# Review of a nanobody against a beta-lactamase hydrolase-like protein

The starting design was a 117-residue nanobody modelled against an Alphaproteobacteria target, the beta-lactamase hydrolase-like protein phosphatase-like domain-containing protein. All structures and binding effects here were model predictions, and experiments might show otherwise.

Target sequence, possibly a single domain: MDIRQIVEGFAAAPQLAPAEMAEAAAMGFRTILCNRPDGEQPGQPDAAEMEAAARAAGMEFRYLPVFPGAFPGDLIAGMQDALAECDTPILAYCRSGTRSTMLWALAEADKRPVGEIVEAGNRGGYDLQSLVPFLTARS

Starting nanobody: EVQLVESGGGLVQPGRSLTLSCAASGSIFESSIMGWYRQAPGKQRELVAAILNRLIYYADSVKGRFTISRDNAKNSIYLQMNSLRPEDTALYYCARLSDDGLVPDYWGQGTQVTVSS

Predicted starting complex, target first:
Amino acid sequence: MDIRQIVEGFAAAPQLAPAEMAEAAAMGFRTILCNRPDGEQPGQPDAAEMEAAARAAGMEFRYLPVFPGAFPGDLIAGMQDALAECDTPILAYCRSGTRSTMLWALAEADKRPVGEIVEAGNRGGYDLQSLVPFLTARS
Amino acid sequence: EVQLVESGGGLVQPGRSLTLSCAASGSIFESSIMGWYRQAPGKQRELVAAILNRLIYYADSVKGRFTISRDNAKNSIYLQMNSLRPEDTALYYCARLSDDGLVPDYWGQGTQVTVSS
């Protein structure tokens, strides 16, 4: 697994496999958050398959799909709810981890300085500079 | 180099329909994330609809009225706009989105849609 720590309690990753859910639980993750819409690529595990594997490993699972380039207010609010409600640490994934990190950033923009959010993204290897105008507008 | 050419804009009455077309050159179209953006006077450009393989996104303001489609043989996408309203008046852009990004890496020149009595 390619785990990208963003902040305490939240990490991002590229696409995970059902077989990796036991390993994620053993590493201490309590929640898997799927930000990848079903049907993006041939052979992509469906969210239902990932959910079954995550729950079999004793973790919570949330499906909160992010279509590339689209971050509507309801999606951001749903992420805020997930961050507040789910047991931590949370492991979120999409195709590369970028959308998961961007959605986290937008959801945290009213709670954290923009510079701190960008540094957290950089720590995980995600460049959030294109998001700065949107983070500033929400902060 | 990728070129995107929009067509099909015009002046229409409220409640009518219009179809926009976008022809792409030099891209592997089926694997690309393609979208339609619009920019109303005095507003920021907004994503209206996007397509990646079988995945389709619509902005809430256009759901049920607009339909995006793709023809890989013609390297083209389309936007069928039904039940047009004055607030749909905008310059409409075809765009190719980056694989993971919020921001397209290629834009067309835009085609004007004006909805007025």
């Amino acid at each position: 697994m390619d785990i990208r720590q963003i902040v305490e309690g939240f990490a991002a990753a590229p696409q995970l496999a059902p077989a990796e859910m036991a390993e994620a639980a053993a590493m201490g993750f309590r929640t898997i958050l799927c930000n990848r819409p079903d049907g993006e690529q041939p052979g992509q595990p469906d969210a239902a398959e990932m959910e079954a594997a995550a729950r079999a490993a004793g973790m919570e699972f949330r499906y909160l799909p992010v279509f590339p380039g689209a971050f509507p207010g309801d999606l951001i609010a749903g992420m805020q709810d997930a961050l507040a409600e789910c047991d931590t640490p949370i492991l979120a994934y999409c195709r590369s981890g970028t959308r998961s990190t961007m959605l986290w950033a937008l959801a945290e923009a009213d709670k954290r300085p923009v510079g701190e959010i960008v540094e957290a993204g950089n720590r995980g290897g995600y460049d959030l500079q294109s998001l700065v105008p949107f983070l500033t507008a929400r902060s | 180099e990728v070129q995107l050419v929009e067509s099909g804009g015009g002046l229409v009455q409220p409640g009518r329909s219009l179809t926009l077309s976008c022809a792409a050159s030099g891209s592997i179209f089926e694997s690309s994330i393609m979208g339609w953006y619009r920019q109303a006077p005095g507003k920021q450009r907004e994503l209206v609809a996007a397509i990646l393989n079988r995945l389709i996104y619509y902005a809430d303001s256009v759901k049920g009225r607009f339909t995006i489609s793709r023809d890989n043989a013609k390297n083209s996408i389309y936007l069928q706009m039904n039940s047009l309203r004055p607030e749909d008046t905008a310059l409409y852009y075809c765009a190719r989105l980056s694989d993971d990004g919020l921001v397209p890496d290629y834009w067309g020149q835009g085609t004007q849609v004006t909805v007025s009595s």

Numbering is sequential along each chain and follows no antibody scheme. The binder sat around the target's F67–F71 loop. Its I33 in CDR1 met P68, framework L47 met G69 and A70, and A50, L55 and Y57 in CDR2 gathered around F67. Binder L52 and N53 reached E40 on another target loop. In CDR3, D100 hydrogen-bonded to target S96, while G101 and L102 lay against target G69.

Each variant was made from and compared with the reference, the best design so far.

## 1. Y57R

Binder Y57 rested against target F67 and A70. With arginine there, the variant was predicted to bind more weakly. No reliable pose emerged, but a flexible, charged chain probably suited this nonpolar patch less than a ring did.

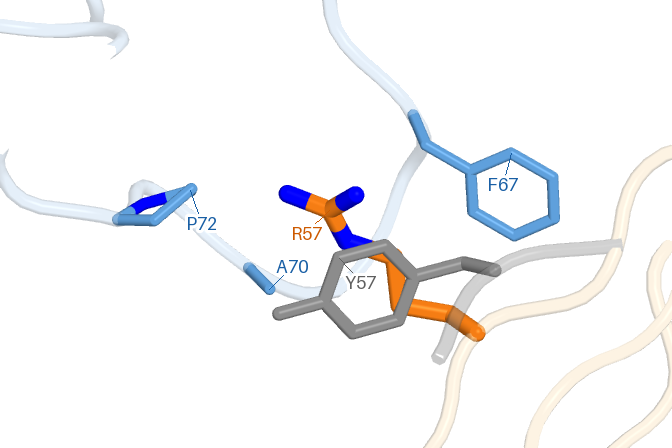
Y57R, with the old side chain gray, the new one orange, and target F67, A70 and P72 blue. Throughout, dashed lines are the polar contacts of just the one model drawn; the discussion ignores those that don't recur across predictions.

## 2. L102Y

In CDR3, L102 touched target G69, F71 and M102. The tyrosine variant was inferior by the score. Its placement was uncertain, though the larger ring and its hydroxyl may have fitted this hydrophobic site poorly.

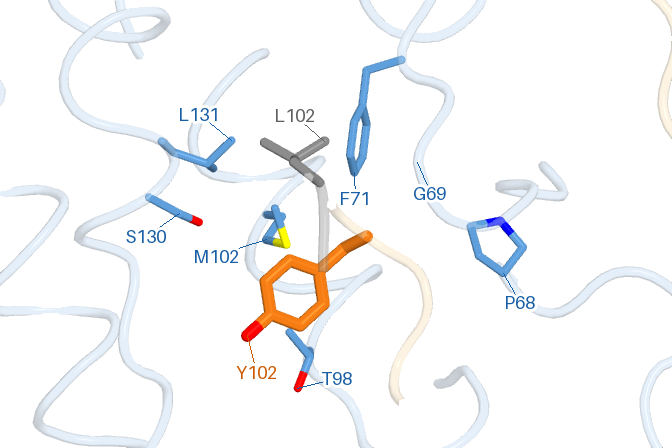
L102Y beside target G69, F71 and M102.

## 3. I33R/N53L/L97V

Binder I33 contacted target P68, N53 hydrogen-bonded to the E40 backbone, and L97 in CDR3 grazed P68 and G69. This variant was expected to be a weaker binder. With three substitutions and no dependable structure, the cause remained unresolved.

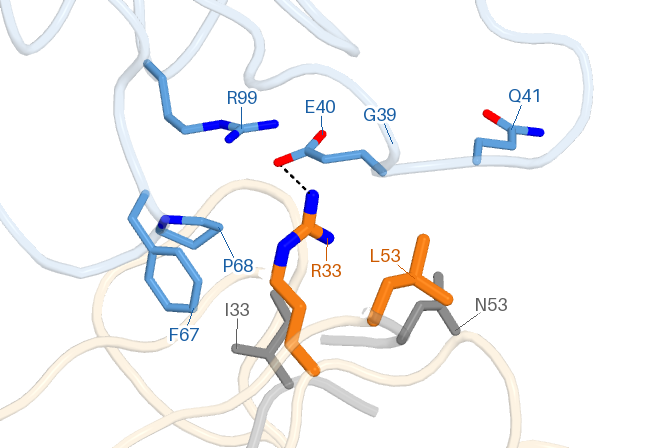
I33R/N53L near target G39, E40, F67 and P68.

## 4. Y57V

Valine replaced the binder tyrosine lying on target F67 and A70. Predicted binding was weaker, and the complex could not be modelled with confidence. Valine was nonpolar but probably too short to cover the same surface.

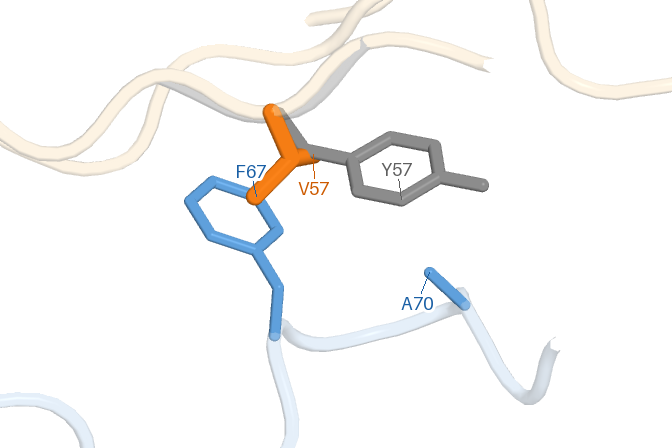
Y57V overlaid on the reference pose, with target F67 and A70.

## 5. Y57W

The same tyrosine, against target F67 and A70, became tryptophan. By the score this was inferior, and its pose was unsettled. Since arginine, valine and tryptophan all lost, the site seemed to favor tyrosine's particular size and shape.

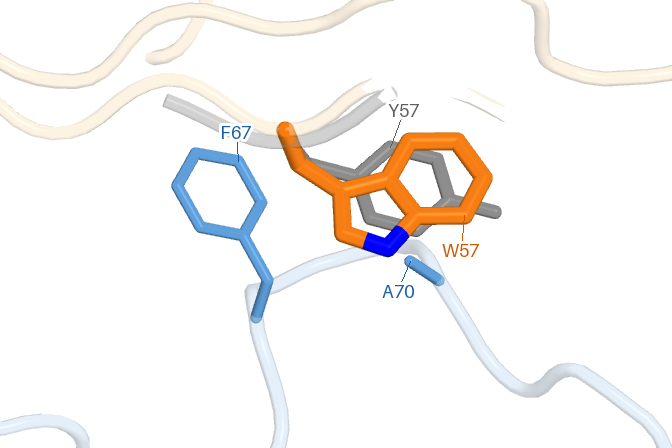
Y57W beside target F67 and A70.

## 6. A50L/G101I/L102Q

Binder A50 touched target F67, G101 shared a backbone hydrogen bond with G69, and L102 met G69, F71 and M102. The combination was predicted to bind more weakly. It gave no trustworthy pose, so crowding at 50 or 101 and polarity at 102 all remained possible causes.

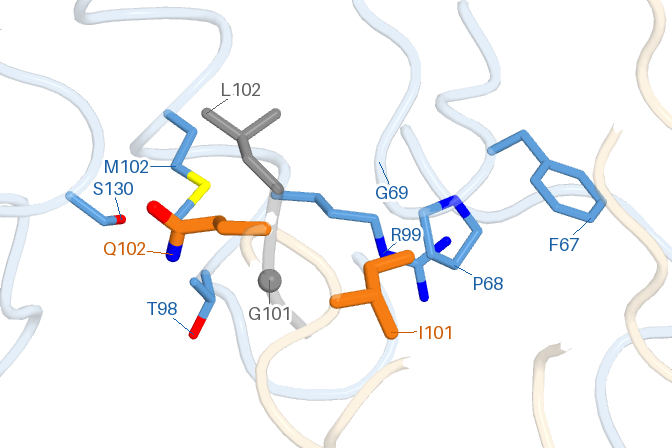
G101I/L102Q overlaid on the reference pose, near target P68, G69 and M102.

## 7. L55A

Binder L55 lay against target E40 and F67. The alanine variant was expected to be a far stronger binder and became the reference.

A55 kept both contacts, and binder I33 reached F67. Binder N53 settled against E40 and moved its hydrogen bond to the G39 backbone, while D100 lost its bond to target S96. Removing bulk probably let CDR2 seat more comfortably.

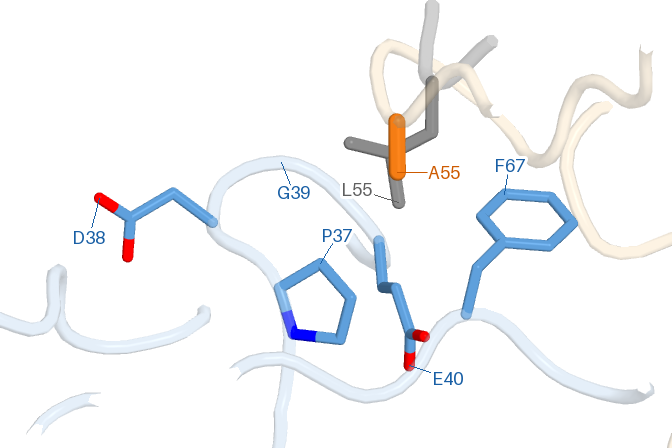
L55A with target G39, E40 and F67.

## 8. N53V/A55G/I56T

In CDR2, N53 bonded to the target G39 backbone, A55 touched E40 and F67, and I56 skimmed F67. Together, the substitutions were inferior by the score.

V53 bonded to G39 through its own backbone and contacted E40, Q41 and P42, and binder R54 gained a salt bridge to target D46. However, G55 held no lasting contact, and binder I33 and A50 left F67. Looser packing there may have outweighed the gains, though no single substitution could be blamed.

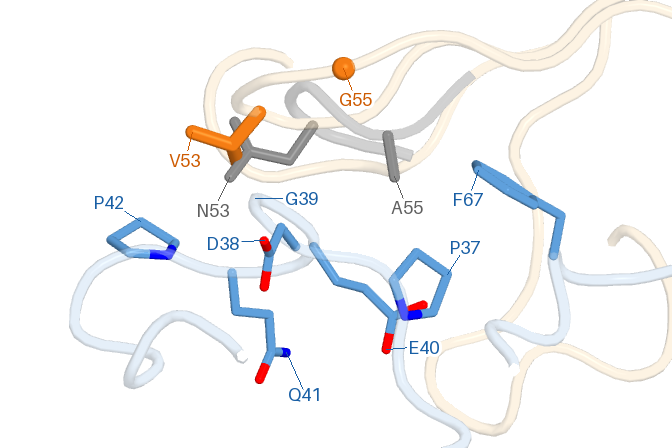
N53V/A55G near target G39, E40, P42 and F67.

## 9. N53D

Binder N53 leaned on target E40 and hydrogen-bonded to the G39 backbone. Aspartate was predicted to weaken binding. It kept the E40 contact but lost the bond, although binder D99 gained a salt bridge to target R95. The likely problem was trading a hydrogen-bond donor for a negative charge beside acidic E40.

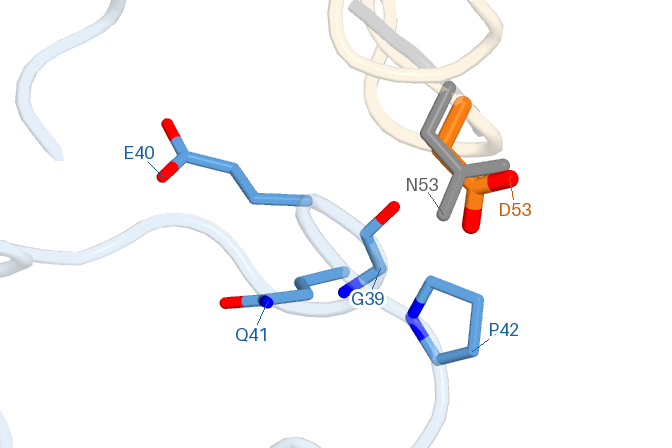
N53D beside target G39, E40, Q41 and P42.

## 10. D100Q

In the reference, binder D100 only brushed target P68, G69 and T98. Glutamine left the score essentially unchanged and was not kept. Q100 grazed target R95, which formed a salt bridge with binder D99. Position 100 apparently contributed little in this pose.

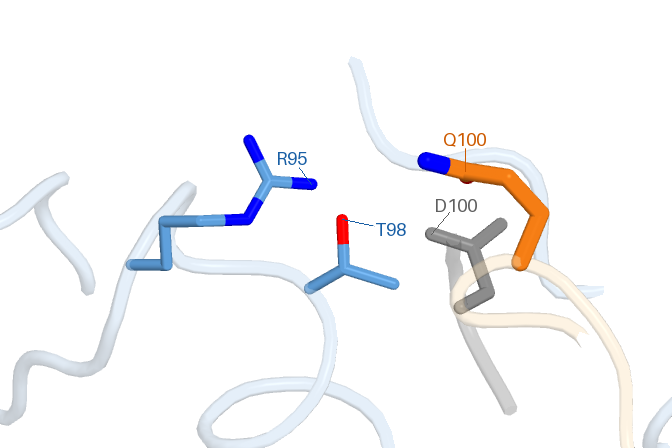
D100Q with target R95 and T98.

## 11. N53M

Methionine replaced the binder asparagine that engaged target G39 and E40. The result was expected to be a much weaker binder. M53 touched E40 and P42 but made no hydrogen bond. New links from binder D99 and D100 to target R95 and S96 apparently could not offset that loss.

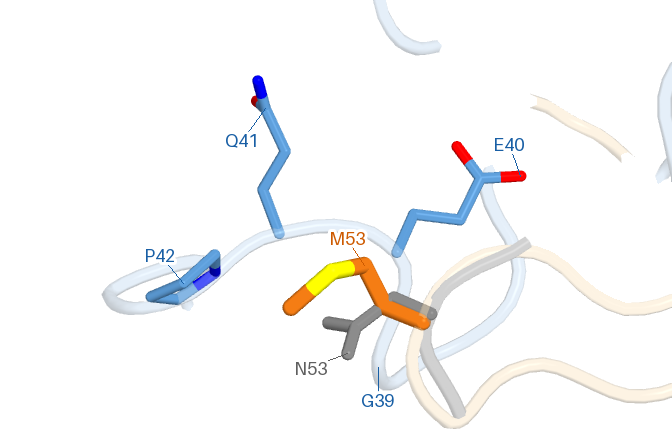
N53M near target G39, E40 and P42.

## 12. L102N

Binder L102 now sat only lightly against target G69, F71, M102 and S130. The asparagine variant was far inferior by the score. N102 contacted target M102, and binder D99 and D100 gained polar links to R95. These contacts did not explain so large a drop; stripping water from an amide in a greasy site may have been costly.

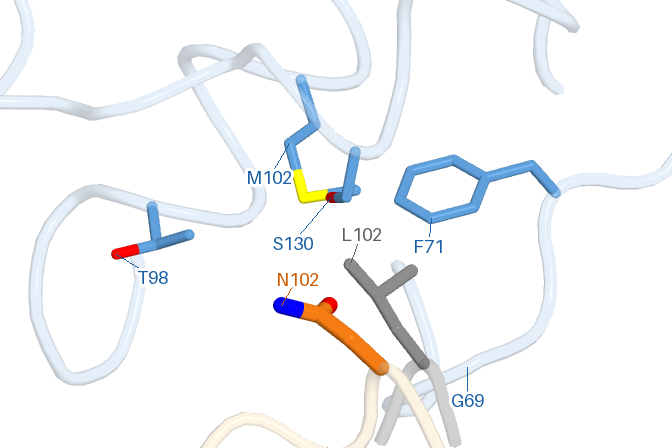
L102N among target G69, F71, M102 and S130.

## 13. A55D

Binder A55 was tucked against target E40 and F67. With aspartate, the design was predicted to bind far more weakly. No credible pose was obtained, but a carboxylate was probably unwelcome between an acid and an aromatic ring.

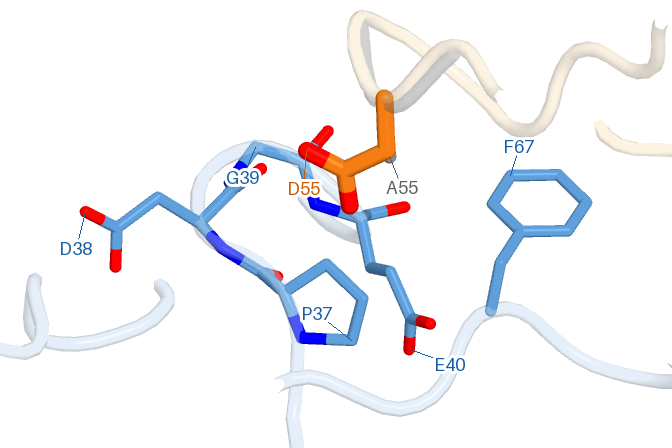
A55D overlaid on the reference pose, near target D38, E40 and F67.

## 14. L52Y

In CDR2, L52 contacted target E40 and F67. The tyrosine variant was predicted to bind much more tightly, and L52Y joined L55A in the reference.

Y52 kept both contacts and added P68. Binder N53 returned its hydrogen bond to the E40 backbone, A55 left E40, and D99 packed against target R95 with a salt bridge. The broad ring probably spanned the two target loops better.

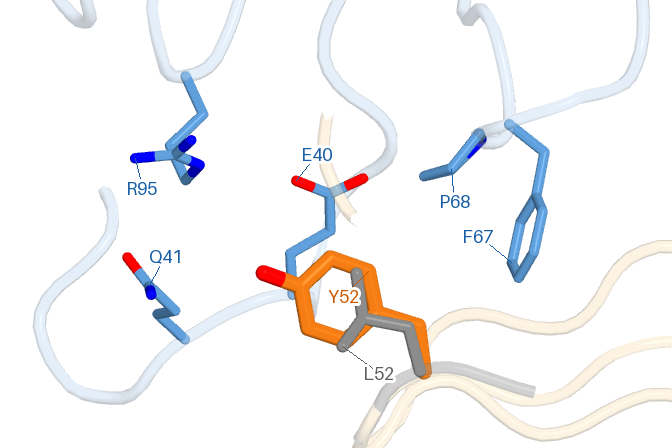
L52Y with target E40, F67, P68 and R95.

## 15. D99P

Binder D99 lay against target R95 and paired with its charge. Proline made the design inferior by the score. P99 made only glancing contact with P68 and R95, so the lost packing and salt bridge were the likely cost.

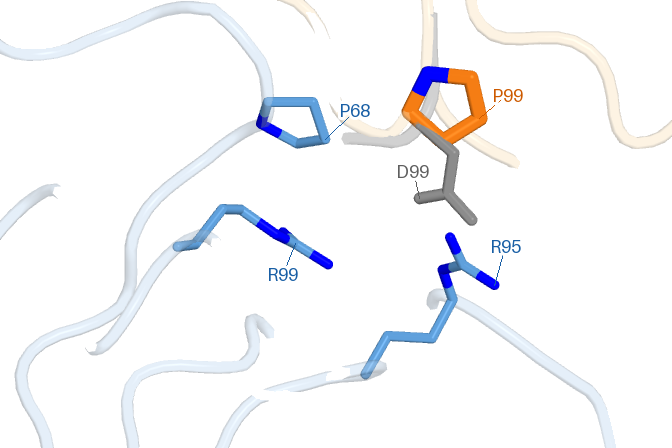
D99P near target P68, R95 and R99.

## 16. N53I

Binder N53 touched target E40 and bonded to its backbone. Isoleucine was expected to give a far weaker binder. The pose was unreliable, but the result fitted a need for a hydrogen-bond donor, which aspartate and methionine also lacked.

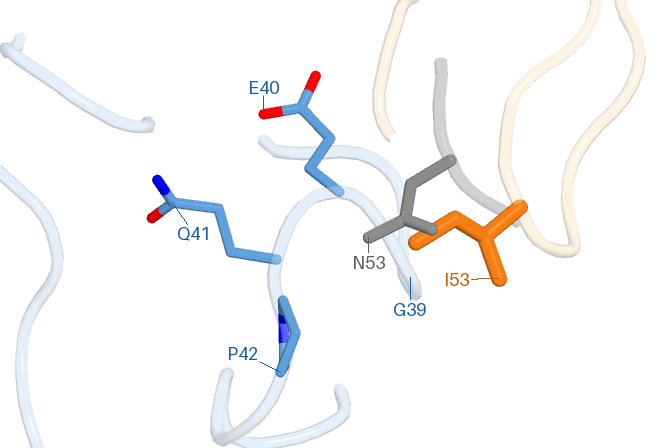
N53I beside target G39, E40, Q41 and P42.

## 17. Y52I

Binder Y52 spanned target E40, F67 and P68. The isoleucine variant was predicted to bind more weakly. I52 lost P68 and binder I33 lost F67, while N53 and A55 bonded to the target G39 backbone. Like leucine, isoleucine seemed to lack the ring's reach.

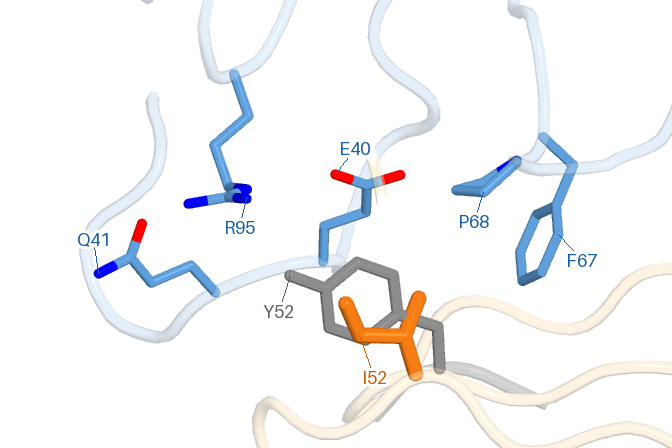
Y52I with target E40, F67 and P68.

## 18. I33V/S98E/D99P

Binder I33 contacted target F67 and P68, S98 in CDR3 grazed P68, and D99 formed a salt bridge with R95. The combination was superior by the score and became the reference.

V33 and E98 kept their predecessors' contacts, and P99 rested on R95 without a salt bridge, so the contacts did not explain the gain. Because D99P alone had lost, I33V, S98E or their interplay with proline presumably compensated.

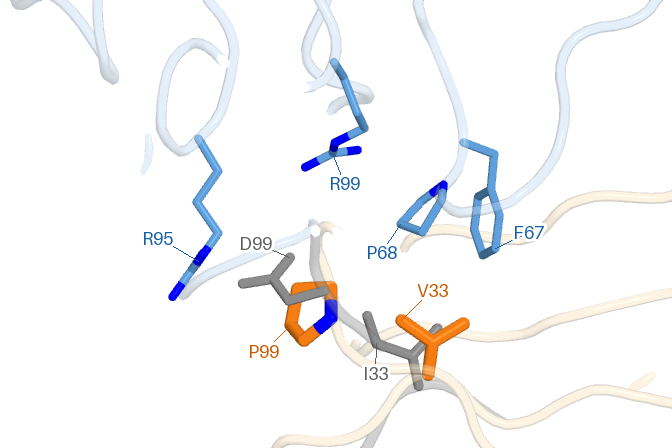
I33V/D99P near target F67, P68, R95 and R99.

## The best design and what the target favored

The best design carried I33V/L52Y/L55A/S98E/D99P. It had a confidently modelled interface and was predicted to bind far more tightly than the start.

Final nanobody: EVQLVESGGGLVQPGRSLTLSCAASGSIFESSVMGWYRQAPGKQRELVAAIYNRAIYYADSVKGRFTISRDNAKNSIYLQMNSLRPEDTALYYCARLEPDGLVPDYWGQGTQVTVSS

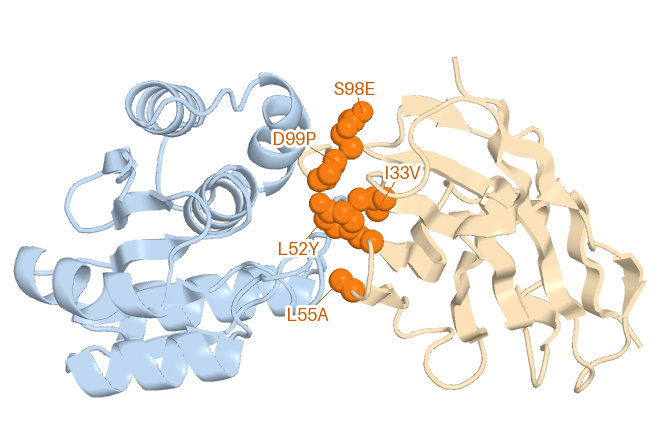
The final complex, with the target pale blue, the binder pale orange and side chains differing from the start as orange spheres.

The predictions favored close packing around target F67, supplied by binder V33, A50, Y52, A55 and Y57. Tyrosine was the best residue tried at 52 and 57, and small, uncharged alanine at 55. Position 53 favored asparagine, probably as a donor to the target's G39–E40 backbone.

In CDR3, the predictions favored leucine at 102, which finally lay against target F71, S130, L131 and F134. Binder D100 ended with salt bridges to target R95 and R99, although glutamine had been tolerated in an earlier pose. Proline at binder 99 was favored only alongside I33V/S98E.

On these predictions, the things to avoid were bulk at 55, acids at 53 or 55 facing target E40, loss of the amide at 53, and polar groups at 102.